Client: Which surface of the target does this antibody Fv cover?

Consultant: Helices, loops and some strand on one side of a BolA-like protein from Pentapetalae. Every structure and binding effect here comes from assessing computer-built interfaces, not from measurement.

Client: The target is: MKMKEQVESSLRAKLNPSHLEVVDMSGGCGAKFSIVIVTEQFEGKRLLERHRMVNGALAEEMKEIHALSITKALTPEQWKQQQESEKPQAAA

The starting design is: VH: EVQLVESGGGLVQPGGSLRLSCAASGYTLSSYYMNWVRQAPGKGLEWVGDIVISSGTTNYNQNFKDRFTISRDKSKNTAYLQMNSLRAEDTAVYYCARWDEPTYDQPPKMYWGQGTLVTVSS VL: DIQMTQSPSSLSASVGDRVTITCRASESVSEFGLNFLNWFQQKPGKAPKLLIYSASTLQSGVPSRFSGSGSGTDFTLTISSLQPEDFATYYCHQGAYEPLAFGQGTKVEIK

Backbone model:
């Protein structure tokens, strides 16, 4: 199993995301990843704790990964809000 | 645009109680923290506590936990600060503030109310 | 609980001066390559204004004469050439751990 699929599998199993994006930033080498993760488990958690939860879910994978960038760690409500605010504005 | 309006401040005697309100308008997301911050005249900023509007989860500065209670009415997108057993040293401007933490590609969103003055005096 | 200590508590400076304010946290407010340290500016009668977040990132609309640096427990705010509108009180703030905390403030006054 490639490292990308291992990362996705661990995050799905441990954090039950409603949305998950895992991008290999190392040209397919499995050494650097960028993550967007959306889960209800982040409710009531500050950003630092959310990072701890993701890193904890990937404890085994982090033995092989050189860099992990969590670009978004959001609740579903926060995700919906950001998606709406990023849409192009239409003229009335 | 998000606007925050505090209300409920005023003059109260020592030992009295007040409830402050922080009403949010313009935008109704509830997964963010609403903070209470106070500032005594001529003094610095002091974090009182916060609440997540959606879940009702609260955190307190321990100096206030026995006398102050933070709550919310989710349907009104309003947070409250109930202050009991007030003392002269509680005289301050009380701000509410919505602090949305940054992400890698999104800056924090910081909204402050205008503040409401609480004066505790005989 | 994390204590935030600013130095100096106040300073007097002239327009054009370079001003440096330090902030020390009693425990690290950095983890995972992130710094949970913010700088606020406050003028009398006004709510605080965010200047810098994540230790070194300028908030939109903040002039480039403001800069932030540091990690872990030691952080610095620098104003490279003080302007008349910069006379204010500055606060560091940690957002990593409850209870959240401000420094005691640094008042920058005109000499």
């Amino acid at each position: 199993m490639k490292m990308k699929e291992q990362v996705e599998s661990s995050l799905r199993a441990k954090l039950n995301p409603s949305h998950l994006e895992v991008v290999d930033m190392s040209g397919g080498c499995g050494a650097k990843f960028s993550i967007v993760i959306v889960t209800e488990q982040f409710e009531g958690k500050r950003l630092l704790e959310r990072h701890r939860m993701v890193n904890g879910a990937l404890a085994e994978e982090m033995k092989e990964i050189h860099a992990l960038s969590i670009t978004k760690a959001l609740t579903p409500e926060q995700w919906k809000q950001q998606q709406e605010s990023e849409k192009p504005q239409a003229a009335a | 645009e998000v606007q925050l309006v505090e209300s409920g401040g005023g003059l109260v005697q020592p030992g009295g109680s007040l409830r402050l309100s922080c009403a949010a308008s313009g935008y109704t997301l509830s997964s963010y923290y609403m903070n209470w911050v106070r500032q005594a005249p001529g003094k610095g900023l002091e974090w009182v506590g916060d609440i997540v509007i959606s879940s009702g989860t609260t955190n307190y500065n321990q100096n206030f936990k026995d006398r102050f209670t933070i709550s919310r009415d989710k349907s009104k997108n309003t947070a409250y600060l109930q202050m009991n057993s007030l003392r002269a040293e509680d005289t301050a401007v009380y701000y509410c503030a919505r602090w949305d933490e940054p992400t890698y590609d999104q800056p924090p969103k910081m909204y402050w109310g205008q503040g409401t003055l609480v004066t505790v005096s005989s | 609980d994390i204590q935030m200590t600013q130095s100096p508590s106040s300073l007097s400076a002239s327009v054009g001066d370079r001003v440096t304010i330090t902030c020390r946290a009693s425990e690290s407010v950095s983890e995972f390559g992130l710094n949970f340290l913010n700088w606020f500016q406050q003028k009398p009668g006004k709510a605080p204004k965010l200047l810098i977040y994540s230790a070194s990132t300028l908030q939109s609309g903040v002039p480039s004469r403001f800069s932030g640096s540091g990690s872990g427990t030691d952080f610095t705010l620098t104003i490279s050439s003080l302007q008349p509108e910069d006379f204010a009180t500055y606060y560091c703030h940690q957002g990593a751990y409850e209870p959240l905390a401000f420094g005691q403030g640094t008042k920058v006054e005109i000499k």

Numbering is sequential along each chain. HC and LC mark the binder's heavy and light chains; unmarked residues are the target's.

Take HC T57K and LC E98D. HC Thr57 has no steady contact, while LC Glu98 forms a salt bridge with Arg46. In which direction do they push binding?

Consultant: Upward, by prediction, so this becomes the reference. LC Asp98 keeps the bridge, HC Lys57 hydrogen-bonds to the Gly44 backbone, and HC Ser31 bonds to Glu43. Lysine's reach may help, though neither mutation is tested alone.

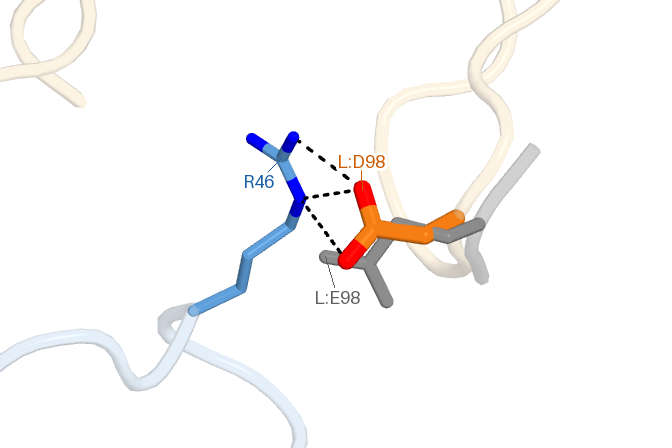
LC E98D beside Arg46, with the old side chain gray, the new one orange and target residues blue. Only one of the repeated predictions is pictured each time, with dashes for its possible hydrogen bonds; the discussion ignores those that don't recur across predictions.

Client: Next, HC S54R+N59W+Q106K and LC L100Q. HC Ser54 hydrogen-bonds to Glu43, HC Asn59 grazes Arg46, HC Gln106 grazes Lys72 and Gln82, and LC Leu100 rests against Arg46. Worth pursuing?

Consultant: No, predicted binding is far worse. HC Arg54 pairs with Glu77 instead and HC Trp59 meets Gly44 and Arg46, but the pose shifts and LC Gln100 hardly reaches Arg46. The added bulk may displace the binder.

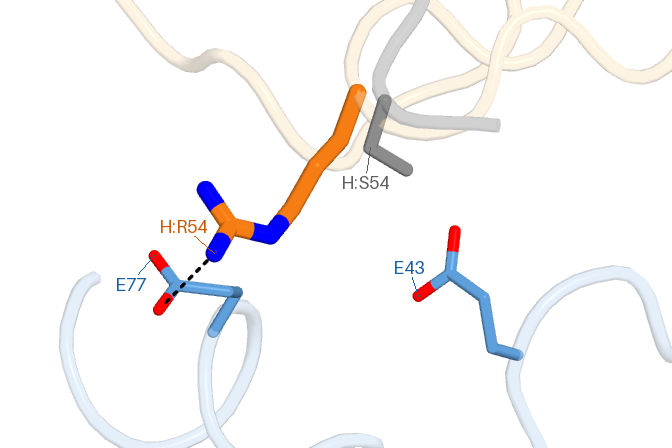
HC S54R with Glu43 and Glu77.

Client: HC Thr103 touches Lys72, and LC Phe32 lies across Leu48, His51, Arg52 and Asn55. Real talk, is HC T103E with LC F32L+L100Y bad news?

Consultant: Yes, modelled binding suffers. HC Glu103 bonds to Gln82 and LC Tyr100 to Arg46, but LC Leu32 misses Leu48 and Asn55. A broad ring probably covers that helix better.

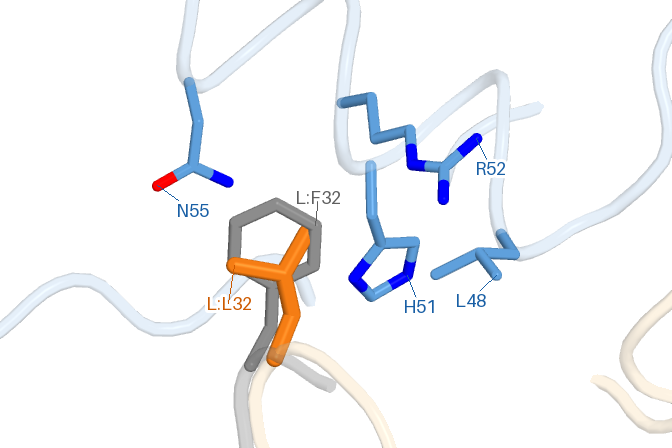
LC F32L with Leu48, His51, Arg52 and Asn55.

Client: HC Ser31 hydrogen-bonds to Glu43, Thr75, Glu77 and Gln78, HC Tyr32 leans on Gln78, and LC Asp98 pairs with Arg46. Should I worry about HC S31L+Y32W with LC D98T?

Consultant: Yes, binding is predicted to worsen. The pose moves, HC Leu31 keeps only Gln78 contact, and HC Trp32 just brushes it. Crowding may contribute, as may neutral LC Thr98's inability to balance Arg46's charge.

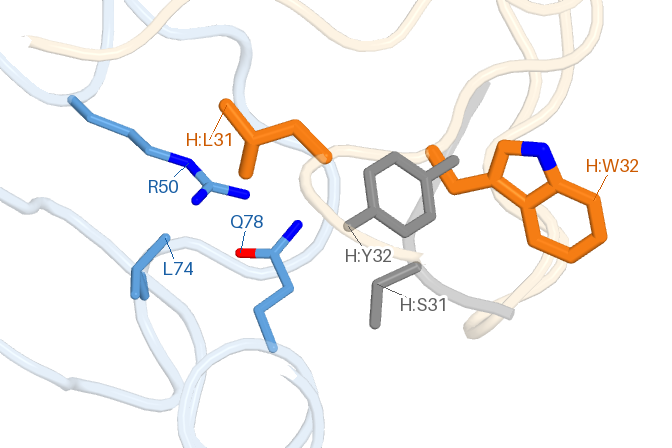
HC S31L+Y32W with Arg50, Leu74 and Gln78, the old binder overlaid on the new pose.

Client: HC Lys109 skims Ser85, and LC Leu34 sits against His51. Which way do HC K109G and LC L34Y push binding?

Consultant: Sharply downward, in the prediction. LC Tyr34 still meets His51, HC Gly109 makes no steady contact, and the pose shifts. A larger ring or a floppier loop could be responsible.

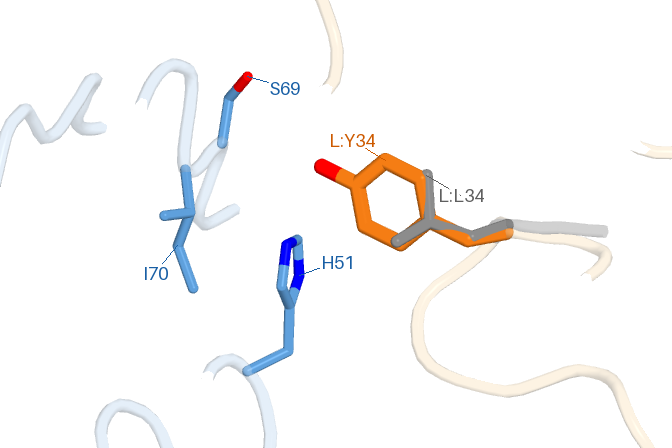
LC L34Y with His51, Ser69 and Ile70.

Client: HC Ser30 bonds to Glu77, and HC Tyr33 bonds to the Gly44 backbone while flanking Arg46. Is HC S30T+Y33K+S54A with LC L34G, also changing the Glu43 and His51 partners, worth pursuing?

Consultant: No, it is expected to bind far worse. No reliable pose emerges, so I can only speculate that lysine near Arg46 is unwelcome or that too many supports vanish together.

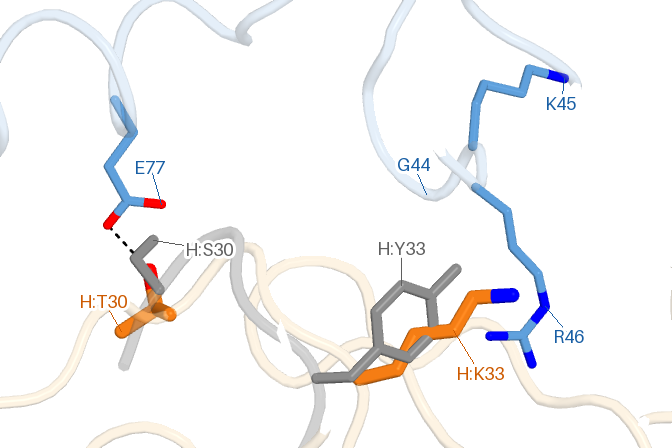
HC Y33K+S30T with Gly44, Lys45, Arg46 and Glu77.

Client: HC Tyr33 and HC Lys57 hold Gly44, HC Asp50 pairs with Arg46, and LC Tyr97 covers Leu48 and bonds to Arg52. Is HC Y33V+D50W+K57A with LC Y97W bad news?

Consultant: Yes, predicted binding suffers badly. The pose shifts, HC Val33 and HC Ala57 lose contact, and LC Trp97 keeps the packing without the bond. HC Glu101 picks up a bridge to Arg46, apparently too little to replace those polar anchors.

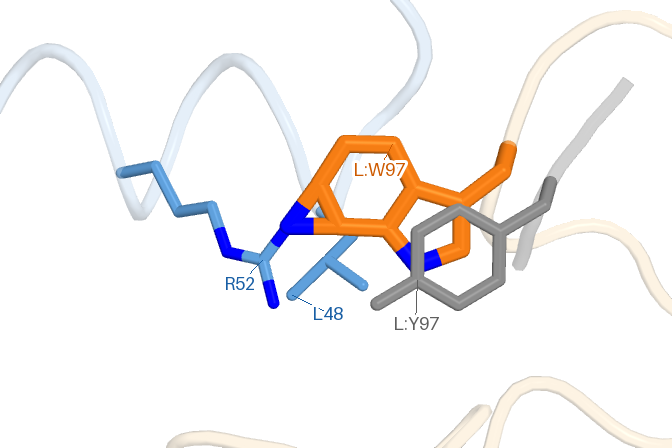
LC Y97W with Leu48 and Arg52.

Client: Should I worry about HC Y33W+K57N+Q106Y with LC Y97W? That alters the same Gly44 and Arg52 partners, plus the light touch on Lys72 and Gln82.

Consultant: Yes, computed binding weakens. In a shifted pose, HC Trp33 covers Gly44 and Arg46 and HC Tyr106 meets Gln82, but the hydrogen bonds to Gly44 and Arg52 disappear. Packing seems a poor substitute for them.

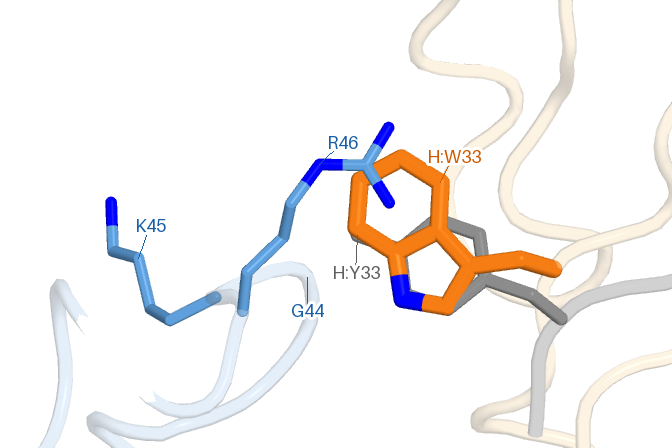
HC Y33W with Gly44, Lys45 and Arg46.

Client: HC Ser31 has its hydrogen-bond network, HC Trp99 has no steady contact, and LC Gly95 grazes Arg46. Where do HC S31G+W99F and LC G95N push binding?

Consultant: Upward, the predictions say, making this the reference. HC Gly31 keeps only its backbone bond to Gln78, so serine's side-chain bonds look dispensable. HC Phe99 and LC Asn95 add no contact, leaving the gain unexplained.

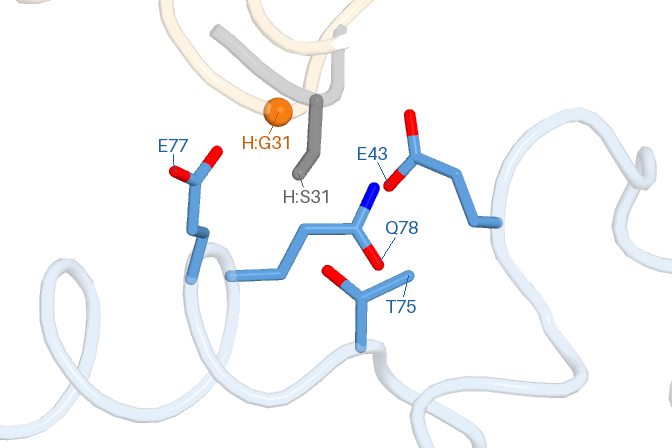
HC S31G with Glu43, Thr75, Glu77 and Gln78.

Client: Is HC G31I+Y32G+Y33L with LC L34E worth pursuing? Those positions currently meet Gln78, Gln81, Gly44, Arg46 and His51.

Consultant: No, modelled binding is far worse, with no trustworthy pose. Removing neighboring aromatic rings plausibly undermines the first HC loop, but the blame can't be divided.

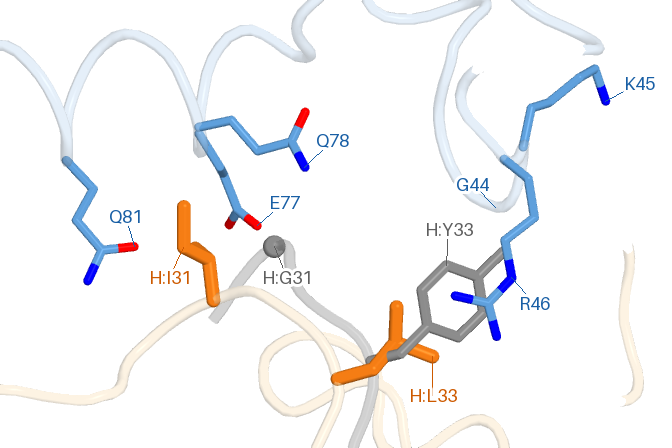
HC G31I+Y33L with Gly44, Lys45, Arg46, Glu77, Gln78 and Gln81.

Client: HC Val52 brushes Glu43 and Gly44, HC Lys57 bonds to Gly44, and HC Glu101 lies against Leu47. Is HC V52K+K57T+E101I bad news?

Consultant: Yes, predicted binding falls steeply, and the placement is too uncertain to read. The starting design has HC Thr57 and a defined interface, so I suspect the other mutations contribute.

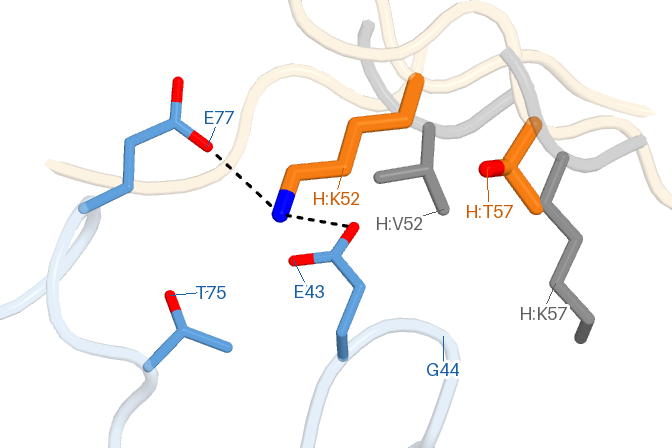
HC V52K+K57T with Glu43, Gly44, Thr75 and Glu77.

Client: HC Tyr32 rests on Gln78 and Gln81, and LC Phe36 on Leu47 and Leu48. Might HC Y32R with LC F36I wreck binding?

Consultant: Yes, a large loss is predicted. HC Arg32 bonds to Gln81 but leaves Gln78, and LC Ile36 loses Leu47. Although LC Leu34 now reaches both leucines, the aromatic rings probably fit these surfaces better.

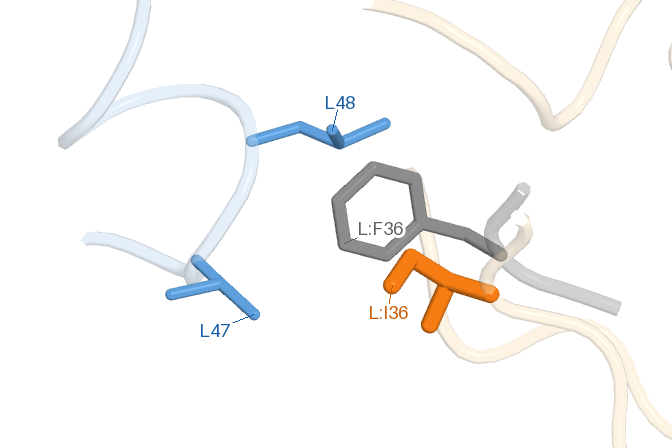
LC F36I with Leu47 and Leu48.

Client: HC Tyr104 touches Thr71, HC Gln106 bonds to Gln82 and Glu86, and HC Pro108 and LC Val29 lack steady contacts. Which way do HC Y104E+Q106R+P108M and LC V29I push binding?

Consultant: Upward, as computed, and this becomes the reference. HC Glu104 bonds to Ser69 and pairs backbones with Thr71, HC Arg106 merely leans on Gln82, and HC Arg98 gains a bond to Gln81. The other replacements stay out of contact. Better strand pairing may contribute.

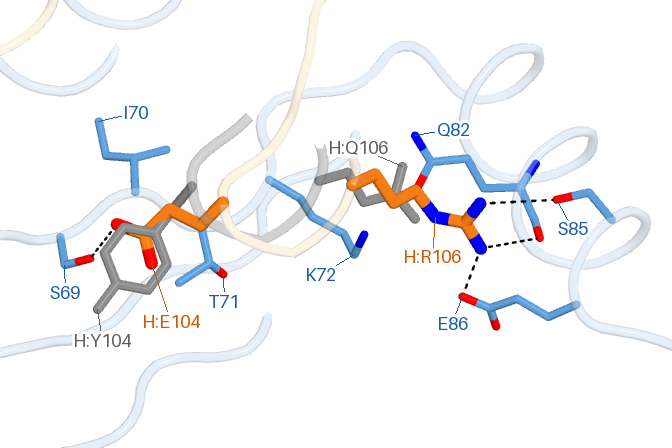
HC Q106R+Y104E with Ser69, Ile70, Thr71, Lys72, Gln82, Ser85 and Glu86.

Client: Is HC G31R+Y33S+S54M worth pursuing? The present residues hydrogen-bond to Gln78, Gly44 and Glu43, respectively.

Consultant: No, it is predicted to bind worse. HC Arg31 touches Gln78 and HC Met54 touches Glu77, but all those bonds go. HC Ser33 is presumably too short to reach Gly44 or Arg46.

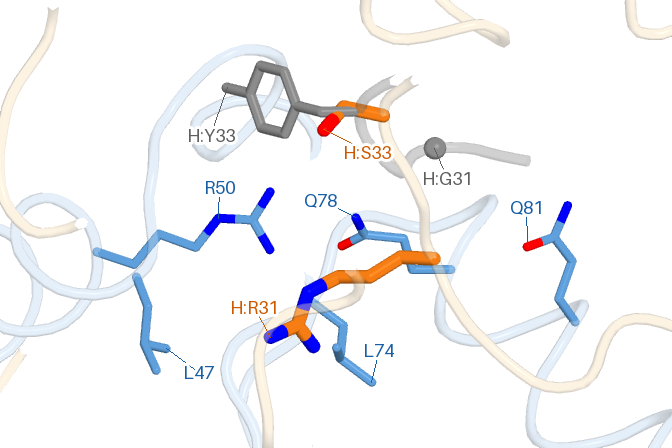
HC G31R+Y33S with Leu47, Arg50, Leu74, Gln78 and Gln81, the old binder overlaid on the new pose.

Client: HC Ser30 skims Glu77 and Gln81, HC Gly31 bonds to Gln78, and LC Leu34 meets His51. Is HC S30M+G31R with LC L34I bad news?

Consultant: Yes, expected binding declines. LC Ile34 keeps His51, while HC Met30 has no steady partner. HC Arg31 pairs with Glu84 but nears positive Lys80 and loses the Gln78 bond, again suggesting that bulk fits poorly here.

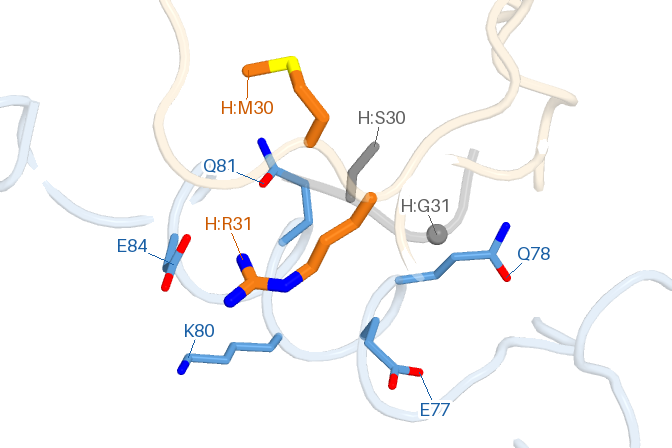
HC G31R+S30M with Glu77, Gln78, Lys80, Gln81 and Glu84.

Client: Which design comes out best?

Consultant: The one carrying HC S31G+T57K+W99F+Y104E+Q106R+P108M and LC V29I+G95N+E98D. Its modelled interface is confident, and its predicted binding far exceeds the starting design's: VH: EVQLVESGGGLVQPGGSLRLSCAASGYTLSGYYMNWVRQAPGKGLEWVGDIVISSGKTNYNQNFKDRFTISRDKSKNTAYLQMNSLRAEDTAVYYCARFDEPTEDRPMKMYWGQGTLVTVSS VL: DIQMTQSPSSLSASVGDRVTITCRASESISEFGLNFLNWFQQKPGKAPKLLIYSASTLQSGVPSRFSGSGSGTDFTLTISSLQPEDFATYYCHQNAYDPLAFGQGTKVEIK

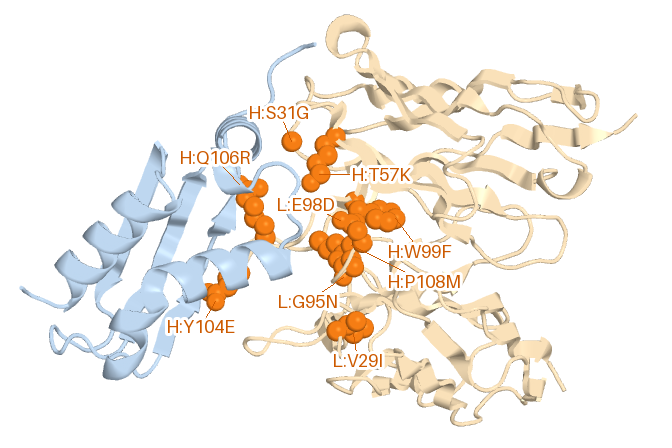
The final complex, with the target pale blue, the binder pale orange and side chains that differ from the start as orange spheres.

Client: So what does this target want?

Consultant: The predictions favor acids at HC 50 and LC 98 around Arg46, with HC Tyr33 and HC Lys57 bonding to Gly44 and small polar HC Ser54 facing Glu43. The helix from Leu47 to Asn55 suits LC Phe32, LC Phe36, LC Tyr97 and LC Leu34, while Gln78 and Gln81 suit HC Tyr32. The strand takes hydrogen bonds from HC Glu104 and a salt bridge between HC Asp105 and Lys72.

They disfavor bulk at HC 31 or HC 54, stripping those aromatic rings, and trading polar anchors for packing. Since every variant combines mutations, each single-position preference remains an inference.